# Mutating a minibinder against bacterial tRNA pseudouridine synthase B

The binder covers a surface of bacterial tRNA pseudouridine synthase B made of short helices and loops. It includes a hydrophobic patch edged by lysines and an arginine, a proline-containing loop, and a polar area around a histidine.

Target sequence: MLGFFLINKPKGITSHDVVGYLRRITGEKTIGHAGTLDPLAEGLMIVAIGREFTKRISEFSKLDKEYMAEATLGAISTTYDAEGDITPSNLPLVRGGEVGLPTPQEEDVMEVLQGFVGKQGQMPPIYSAKKIKGQKAYNLARQGKAVELVPVPINIYEIKLLNYRYPLLKFSVKVSSGTYIRSLVHDLGQKLGVGAYMSGLIRTTVGDYKLEQAIDLYQIKSVVDLHLVI

Starting binder, with 86 residues and three helices: NNQELLNELKKFTIEELMEAVDEHKDYADNAKDDIKFYEKEYKEEKSSKSRAELKRYIRVHKEMVKDFEAFLKVLKIALAAEEAKQ

Computed backbone of the complex, before any changes:
């Protein structure tokens, strides 16, 4: 059972948990994936099974991607997502003699979202290095060298507001490879003045491949359940 | 300190080490692509202030590549050691 497969990764497991599951089902040792999804995230993964196909997995890593993202406004996170230390950030503001707890209107949210469309430099999330567990090892390997962050070139092709009811905001976004959705959410919260962190993420599209074409991971019980889609 | 680094890597499962290997491959490759992008921008940029900023971006991304590749080597060694125990 060799080829490229579209897998719907469930929330709560790593990308390599997906690979491990498929290795047990297929008995194939050489399995790779295109584009990591964190445990918080779910959705479309392209998986290569077989040495010939894993050599080519990078062809899919650079494709444009689409996501449905959930942002929680009014708080910030040290990792820019729900896995970090979360601190309330929507505090009473005195501006122009007004005192109150500002909650953005839908029109303001829409305007700010549309302002992100286009080519730009994105500051990567300061906590985009390895997850908390691996951060100490990475810092040790750097031998105490200071970290300097610079912008990463990205393109945001399209953003659509899906649902907004403070503090919850759902939107879809189409981006170039290498774009950090959690950085986009953080920056959105800063522009709205209330702070935000990414509380959910679903990868819905990689290139021309859609999540609807994917097989839910845990529905795969044997090799006969795998279907070549690519 | 190599021993302290090795002690931290013993805390990882094989699956976690494989994930870290793939992630740091991607981090290094992305940084290399960013270098190419900023080098192209630098060739076309005429403002001395903007050229100085682009040179800094290129330098920082080159250091990131070195750091990611160095860590990647250590991760691969740790992964191979764990696989040999299986």
């Amino acid at each position: 059972m060799l080829g490229f497969f579209l897998i719907n990764k469930p929330k709560g497991i790593t990308s390599h948990d997906v690979v491990g599951y498929l290795r047990r089902i297929t008995g194939e040792k050489t399995i790779g994936h295109a584009g990591t999804l964190d445990p918080l995230a779910e959705g479309l993964m392209i998986v290569a099974i077989g040495r010939e196909f894993t050599k080519r997995i990078s062809e899919f890593s650079k494709l444009d991607k689409e996501y449905m993202a959930e942002a929680t406004l009014g708080a910030i996170s040290t990792t820019y997502d729900a896995e970090g230390d979360i601190t309330p950030s929507n505090l009473p503001l005195v501006r122009g003699g007004e005192v109150g707890l500002p909650t953005p209107q839908e029109e303001d949210v829409m305007e700010v979202l549309q302002g992100f469309v286009g080519k730009q430099g994105q500051m990567p999330p300061i906590y985009s290095a390895k997850k908390i567990k691996g951060q100490k090892a990475y810092n040790l390997a750097r031998q105490g060298k200071a970290v300097e962050l610079v912008p990463v070139p990205i393109n945001i092709y399209e953003i659509k507001l899906l649902n907004y009811r403070y503090p919850l905001l759902k939107f879809s976004v189409k981006v170039s490879s290498g774009t950090y959705i959690r950085s986009l959410v953080h920056d959105l919260g800063q522009k709205l003045g209330v702070g935000a962190y990414m509380s959910g993420l679903i990868r819905t599209t990689v290139g021309d491949y859609k999540l609807e074409q994917a097989i839910d991971l845990y529905q795969i019980k044997s090799v006969v359940d795998l279907h070549l889609v690519i | 300190n190599n021993q302290e680094l090795l002690n931290e890597l013993k805390k990882f499962t094989i699956e976690e080490l494989m994930e870290a290997v793939d992630e740091h491959k991607d981090y290094a490759d992305n940084a290399k692509d960013d270098i190419k992008f900023y080098e192209k921008e630098y060739k076309e940029e005429k403002s001395s202030k903007s050229r100085a900023e682009l040179k800094r971006y290129i330098r920082v991304h080159k250091e990131m590549v070195k750091d990611f590749e160095a860590f990647l080597k250590v991760l691969k060694i740790a992964l191979a050691a764990e696989e040999a125990k299986q």

Binder helix 1 lies against target K136, A137, L140 and A141. Helix 2 runs from target H16 to P153, and helix 3 covers the loop around target V150 and continues past R142 and Y138.

All structures and binding effects here come from computation, not experiment. Each variant is built on and compared with the template, the best design so far.

## D67Q

Binder D67, in helix 3, rests against target R142 and forms salt bridges with R142 and K145. With glutamine here, predicted affinity decreases, and the starting design remains the template. The variant cannot be placed reliably on the target, so its contacts are unknown. A neutral amide is probably a poor substitute for a carboxylate beside these basic side chains.

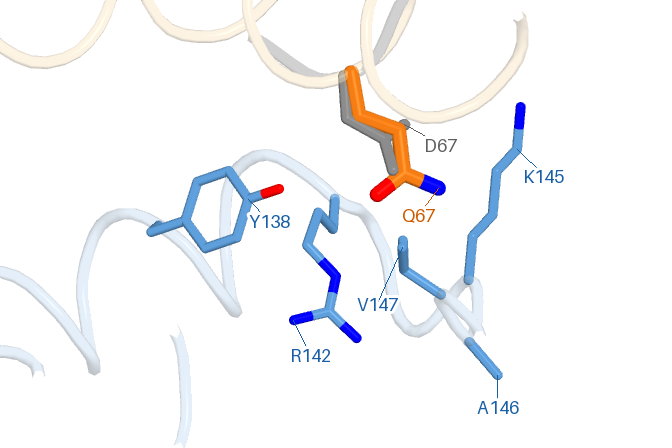
Binder D67Q near target Y138, R142 and K145, with the old side chain gray, the new one orange and target residues blue. Dashes in these pictures mark polar contacts in a single prediction; the text follows the consensus of the predictions, so the two can differ.

## E15H and Y38I

Both mutations are in helix 2. Binder E15 grazes target H16 and D17, while binder Y38 hydrogen-bonds to the backbone of target P151 and lies against P153. The pair scores below the template and is dropped. Its binding geometry is uncertain. Isoleucine cannot make the tyrosine's hydrogen bond, a plausible cost, but the effects of the two mutations cannot be separated.

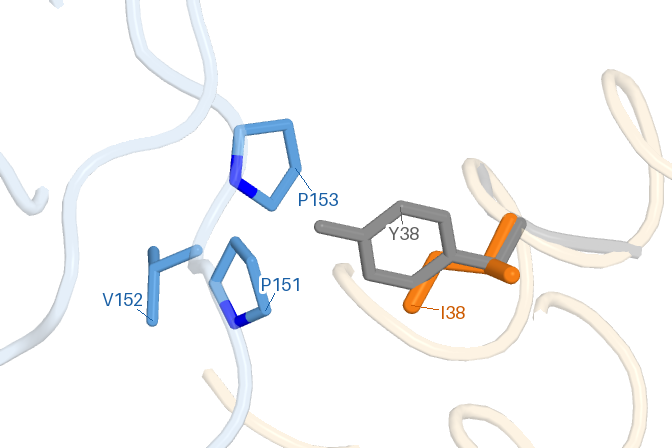
Binder Y38I, laid onto the template's pose, beside target P151, V152 and P153.

## M18G

Binder M18, in helix 2, packs against target H16. Computed binding goes up with glycine, and M18G joins the template. G18 hardly reaches H16. Elsewhere, binder E19 gains contact with target T14 and binder D34 with target V152, while binder E23 loses its salt bridge to target K131. Although glycine usually weakens a helix, removing bulk here may let helix 2 settle better against the target.

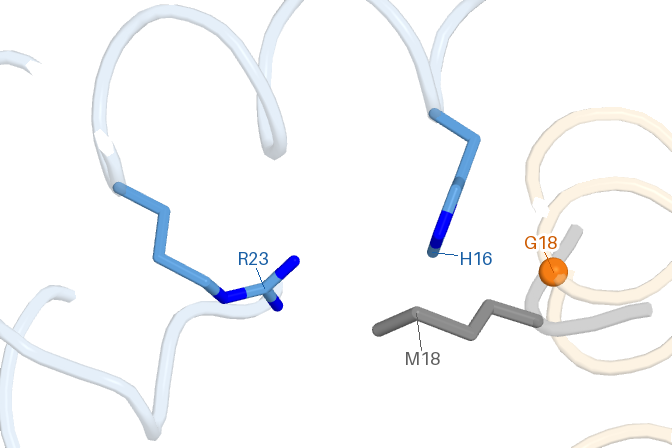
Binder M18G with target H16 and R23.

## F12Y

Binder F12 sits in the loop after helix 1, against target K133 and G134. Adding a hydroxyl is predicted to be harmful, so phenylalanine stays. Y12 touches the same residues, but other contacts shift. Among them, binder L9 gains target A137, while binder L5 loses target L140 and binder Y27 and F68 lose target Y127. The cost may come from this wider rearrangement.

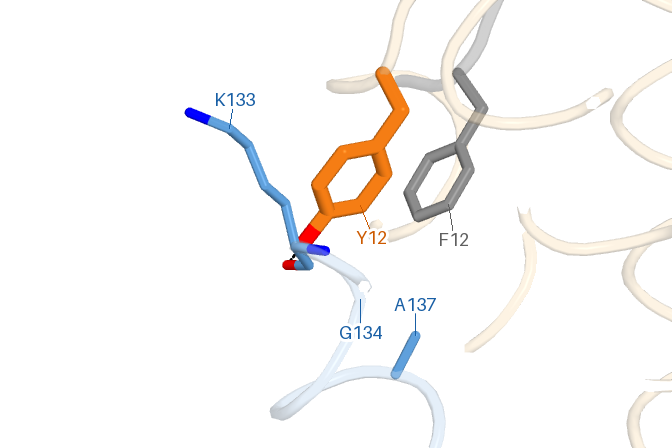
Binder F12Y with target K133, G134 and A137.

## D26L

Binder D26, midway along helix 2, hydrogen-bonds to target T36. Predicted affinity decreases sharply with leucine, and the template keeps D26. No dependable model of the complex emerges. Leucine cannot hydrogen-bond through its side chain, and it probably puts nonpolar bulk where the threonine needs a polar partner.

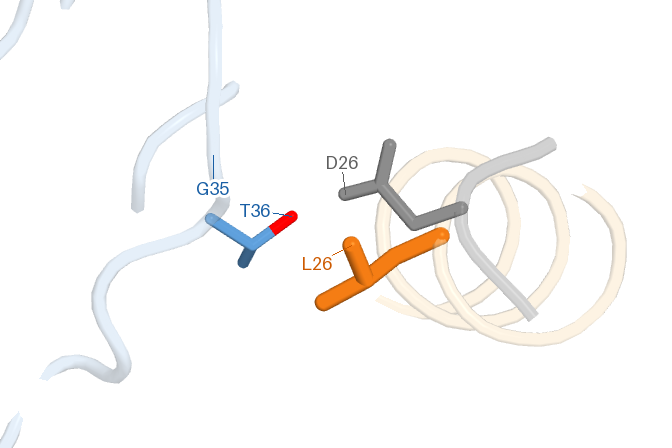
Binder D26L with target G35 and T36.

## Y27Q

The next residue in helix 2, binder Y27, leans on target Y127. Glutamine is predicted to destabilize the complex and is not kept. Q27 finds no lasting partner, and binder M64 also loses contact with target Y127. The broad aromatic ring seems to provide packing that a slim, flexible amide cannot.

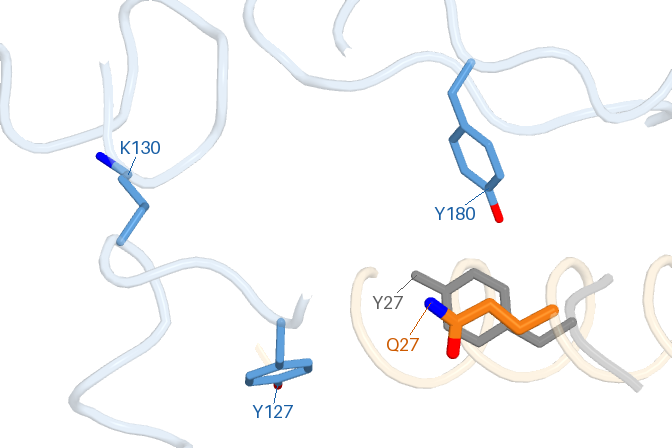
Binder Y27Q with target Y127, K130 and Y180.

## E8G

Binder E8, in helix 1, lies across target K136, A137 and L140 and forms a salt bridge with K136. With glycine, computed binding goes down, so E8 stays. G8 makes no persistent contact with the target. The lost packing and charge pairing are likely causes, and a more flexible helix may add to them.

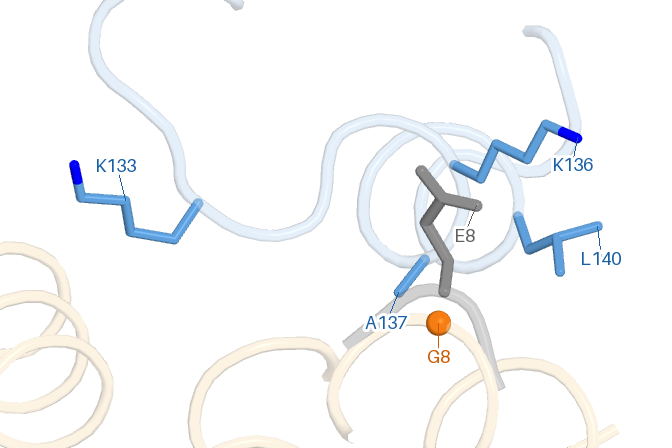
Binder E8G with target K136, A137 and L140.

## E8N and E19F

This variant changes binder E8, the partner of target K136, together with binder E19 in helix 2. E19 touches target T14 and hydrogen-bonds to the backbone of target S15 and H16, though it lies near the like-charged target D38. The variant scores far below the template and is discarded. Its placement is too uncertain to assign contacts. Phenylalanine cannot keep those backbone hydrogen bonds and asparagine cannot form a salt bridge, so either or both could be responsible.

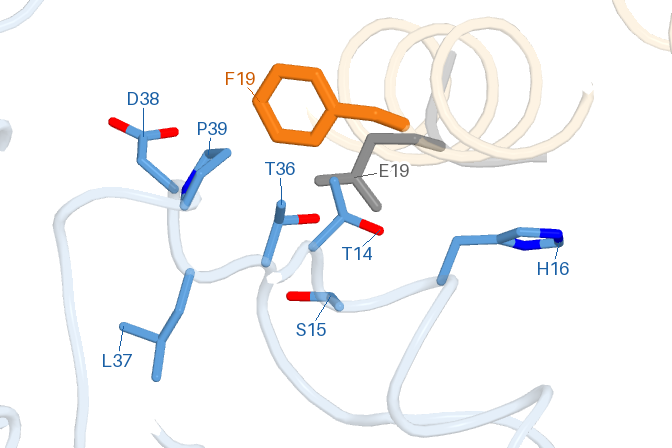
Binder E19F with target T14, S15, H16, D38 and P39.

## K11F

Binder K11 ends helix 1. Its backbone hydrogen-bonds to target K133, and its positive charge sits near that of target K136. Predicted affinity decreases with phenylalanine, leaving the template unchanged. F11 keeps the backbone bond and removes the apparent repulsion, so the contacts do not explain the result.

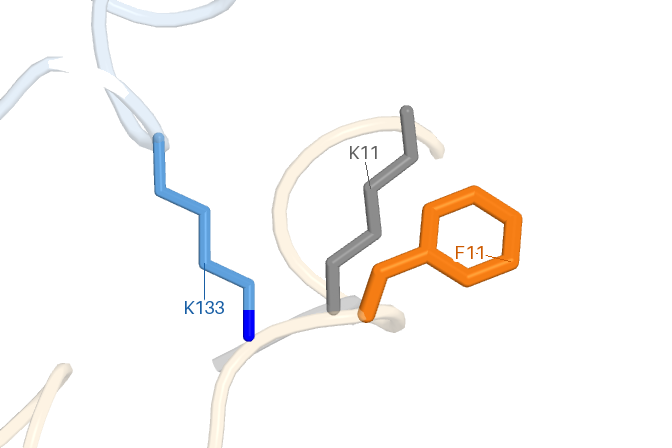
Binder K11F with target K133.

## G18S

Binder G18, in helix 2, only brushes target H16. The serine variant scores below the template, and glycine is retained. S18 restores packing against H16, a contact that methionine also makes. Both rank below glycine, which suggests that leaving room here is worth more than touching the histidine.

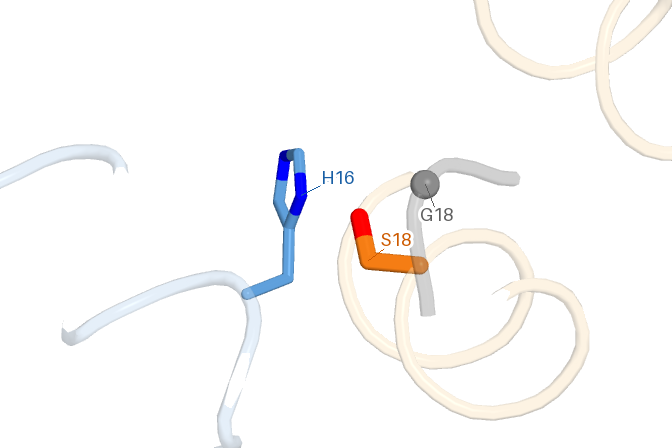
Binder G18S with target H16.

## E16D and H24K

In helix 2, binder E16 packs against target K133 and forms a salt bridge with it, while binder H24 skims target Y138. Together the mutations are predicted to be harmful, and neither is kept. D16 holds the salt bridge but loses the packing, and K24 now rests on Y138. Among other shifts, binder E19 moves from target T14 toward P39 and the acidic target E83, and binder D22 loses target H33. The shorter acid or the added positive charge could each be at fault.

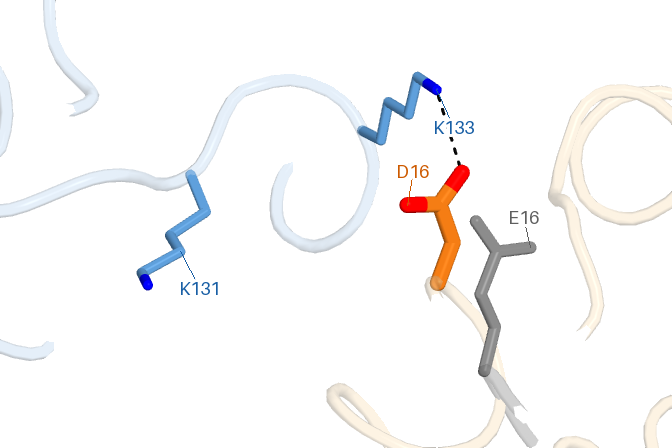
Binder E16D with target K131 and K133.

## E15S

Binder E15, early in helix 2, makes only glancing contact with target H16 and D17. Predicted affinity increases with serine, and E15S is carried forward. Binder S15 hydrogen-bonds to target D17. Binder E19 gains packing on target P39 and a salt bridge to K131, and binder D22 bonds to the backbone of target H16. A small hydrogen-bond donor probably suits the aspartate better than another acid does. The earlier histidine came paired with Y38I, so it says little about this position.

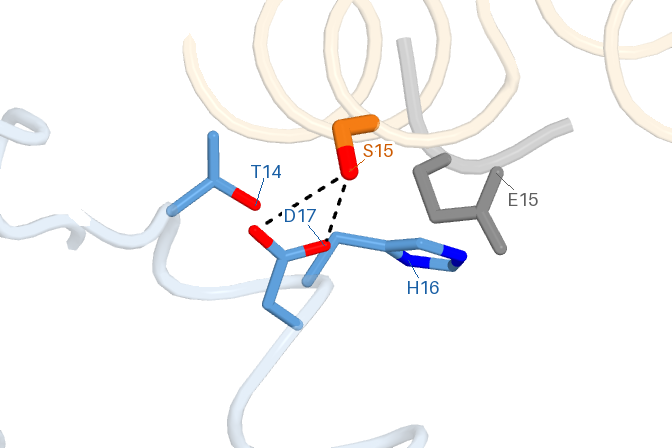
Binder E15S with target T14, H16 and D17.

## D34A

Binder D34, further along helix 2, sits against target V152 and P153. Alanine is predicted to stabilize the complex and enters the template. A34 keeps the P153 contact. New hydrogen bonds link binder N30 to target Y180 and binder H61 to the backbone of target P151. Meanwhile, binder D26 loses a bond to the backbone of target T36, and binder D33 loses packing on target K62. Alanine likely helps by taking a charge off a nonpolar surface and by favoring the helix.

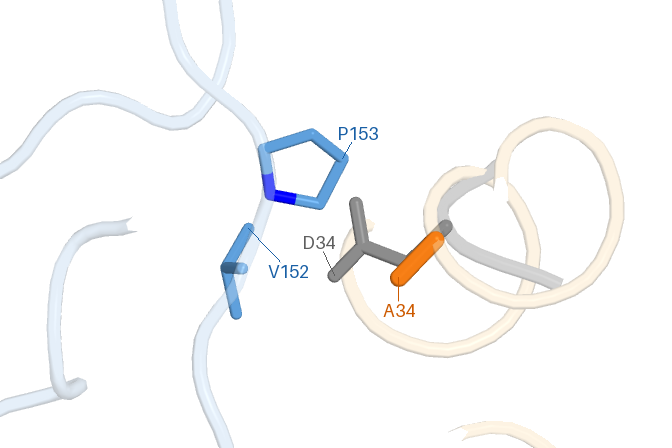
Binder D34A with target V152 and P153.

## R59K

Binder R59, in helix 3, forms a salt bridge with target E148. Computed binding is essentially unchanged with lysine, and the template keeps arginine. K59 has no stable target contact, so this bridge appears to contribute little, perhaps because binder R56 also pairs with E148.

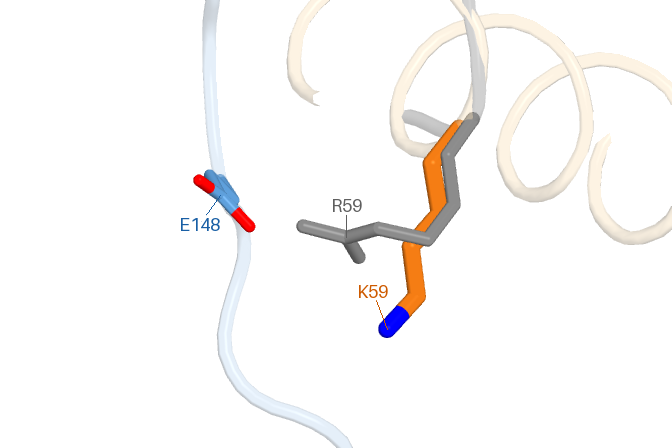
Binder R59K with target E148.

## H24T and M64N

In the current template, binder H24 in helix 2 has no consistent target contact, and binder M64 in helix 3 touches target L149. The double mutant scores above the template and replaces it. T24 packs against target Y127 and hydrogen-bonds to it, and N64 bonds to the backbone of target E148. Binder E23 and Y27 also gain packing on Y127. Y27 leaves target I126 and bonds to the backbone of P125, while binder E16 loses packing on target K133. The new hydrogen bonds and closer fit around Y127 may explain the gain, but neither mutation can be credited alone.

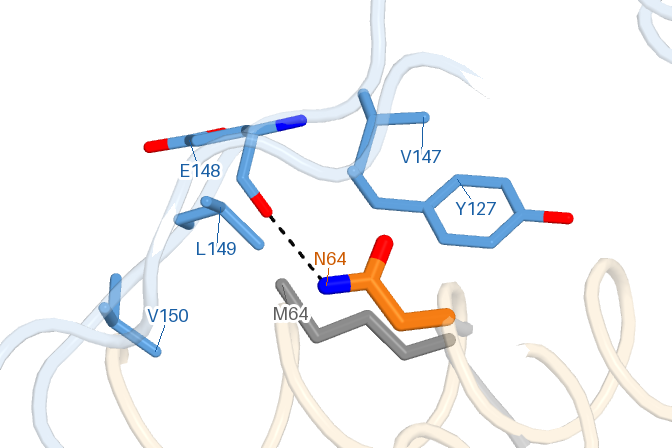
Binder M64N with target Y127, E148, L149 and V150.

## L75F

Binder L75, in helix 3, just reaches target I132. Phenylalanine is predicted to be harmless but no real help, so leucine stays. F75 makes an equally faint contact with target Y127, suggesting that this position is peripheral.

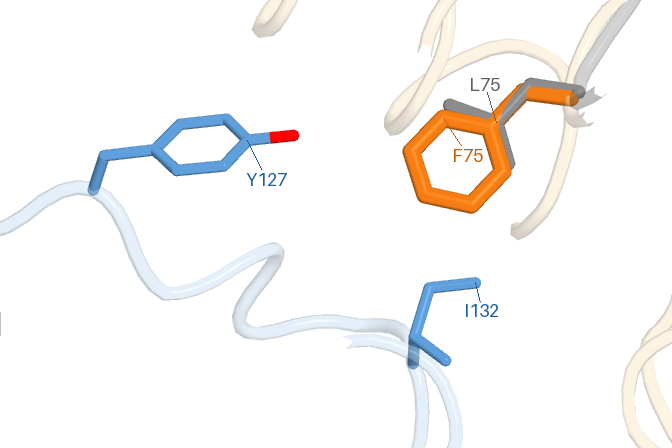
Binder L75F with target Y127 and I132.

## The resulting design

The best design carries E15S, M18G, H24T, D34A and M64N. It scores far above the start, and its interface is predicted with confidence.

Final sequence: NNQELLNELKKFTISELGEAVDETKDYADNAKDAIKFYEKEYKEEKSSKSRAELKRYIRVHKENVKDFEAFLKVLKIALAAEEAKQ

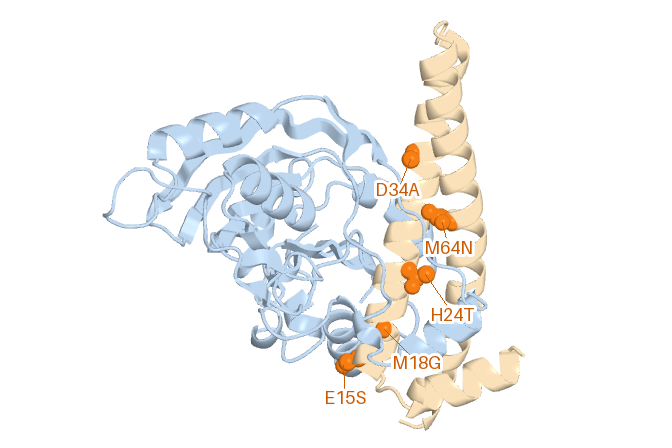
The whole final complex, with the target pale blue, the binder pale orange and side chains that differ from the start as orange spheres.

## What this target wants from a binder

The predictions favor acidic binder residues at 26, facing target T36, at 67, facing R142, and at 8, lying across K136, A137 and L140. They favor binder F12 against the target's K133 loop and binder Y27 against target Y127. Binder E19 and Y38 also look worth keeping, though each is changed only in a double mutant.

Along helix 2, small residues are preferred at particular sites: serine at 15 beside target D17, glycine at 18 beside H16, and alanine at 34 against P153. Binder T24 and N64 are favored as a pair, offering hydrogen bonds to target Y127 and the E148 backbone. Binder positions 59 and 75 tolerate the substitutions tried.

The predictions argue most strongly against leucine at binder position 26 and against E8N combined with E19F. They also disfavor added bulk at 18, phenylalanine at 11, tyrosine at 12, and E16D combined with H24K.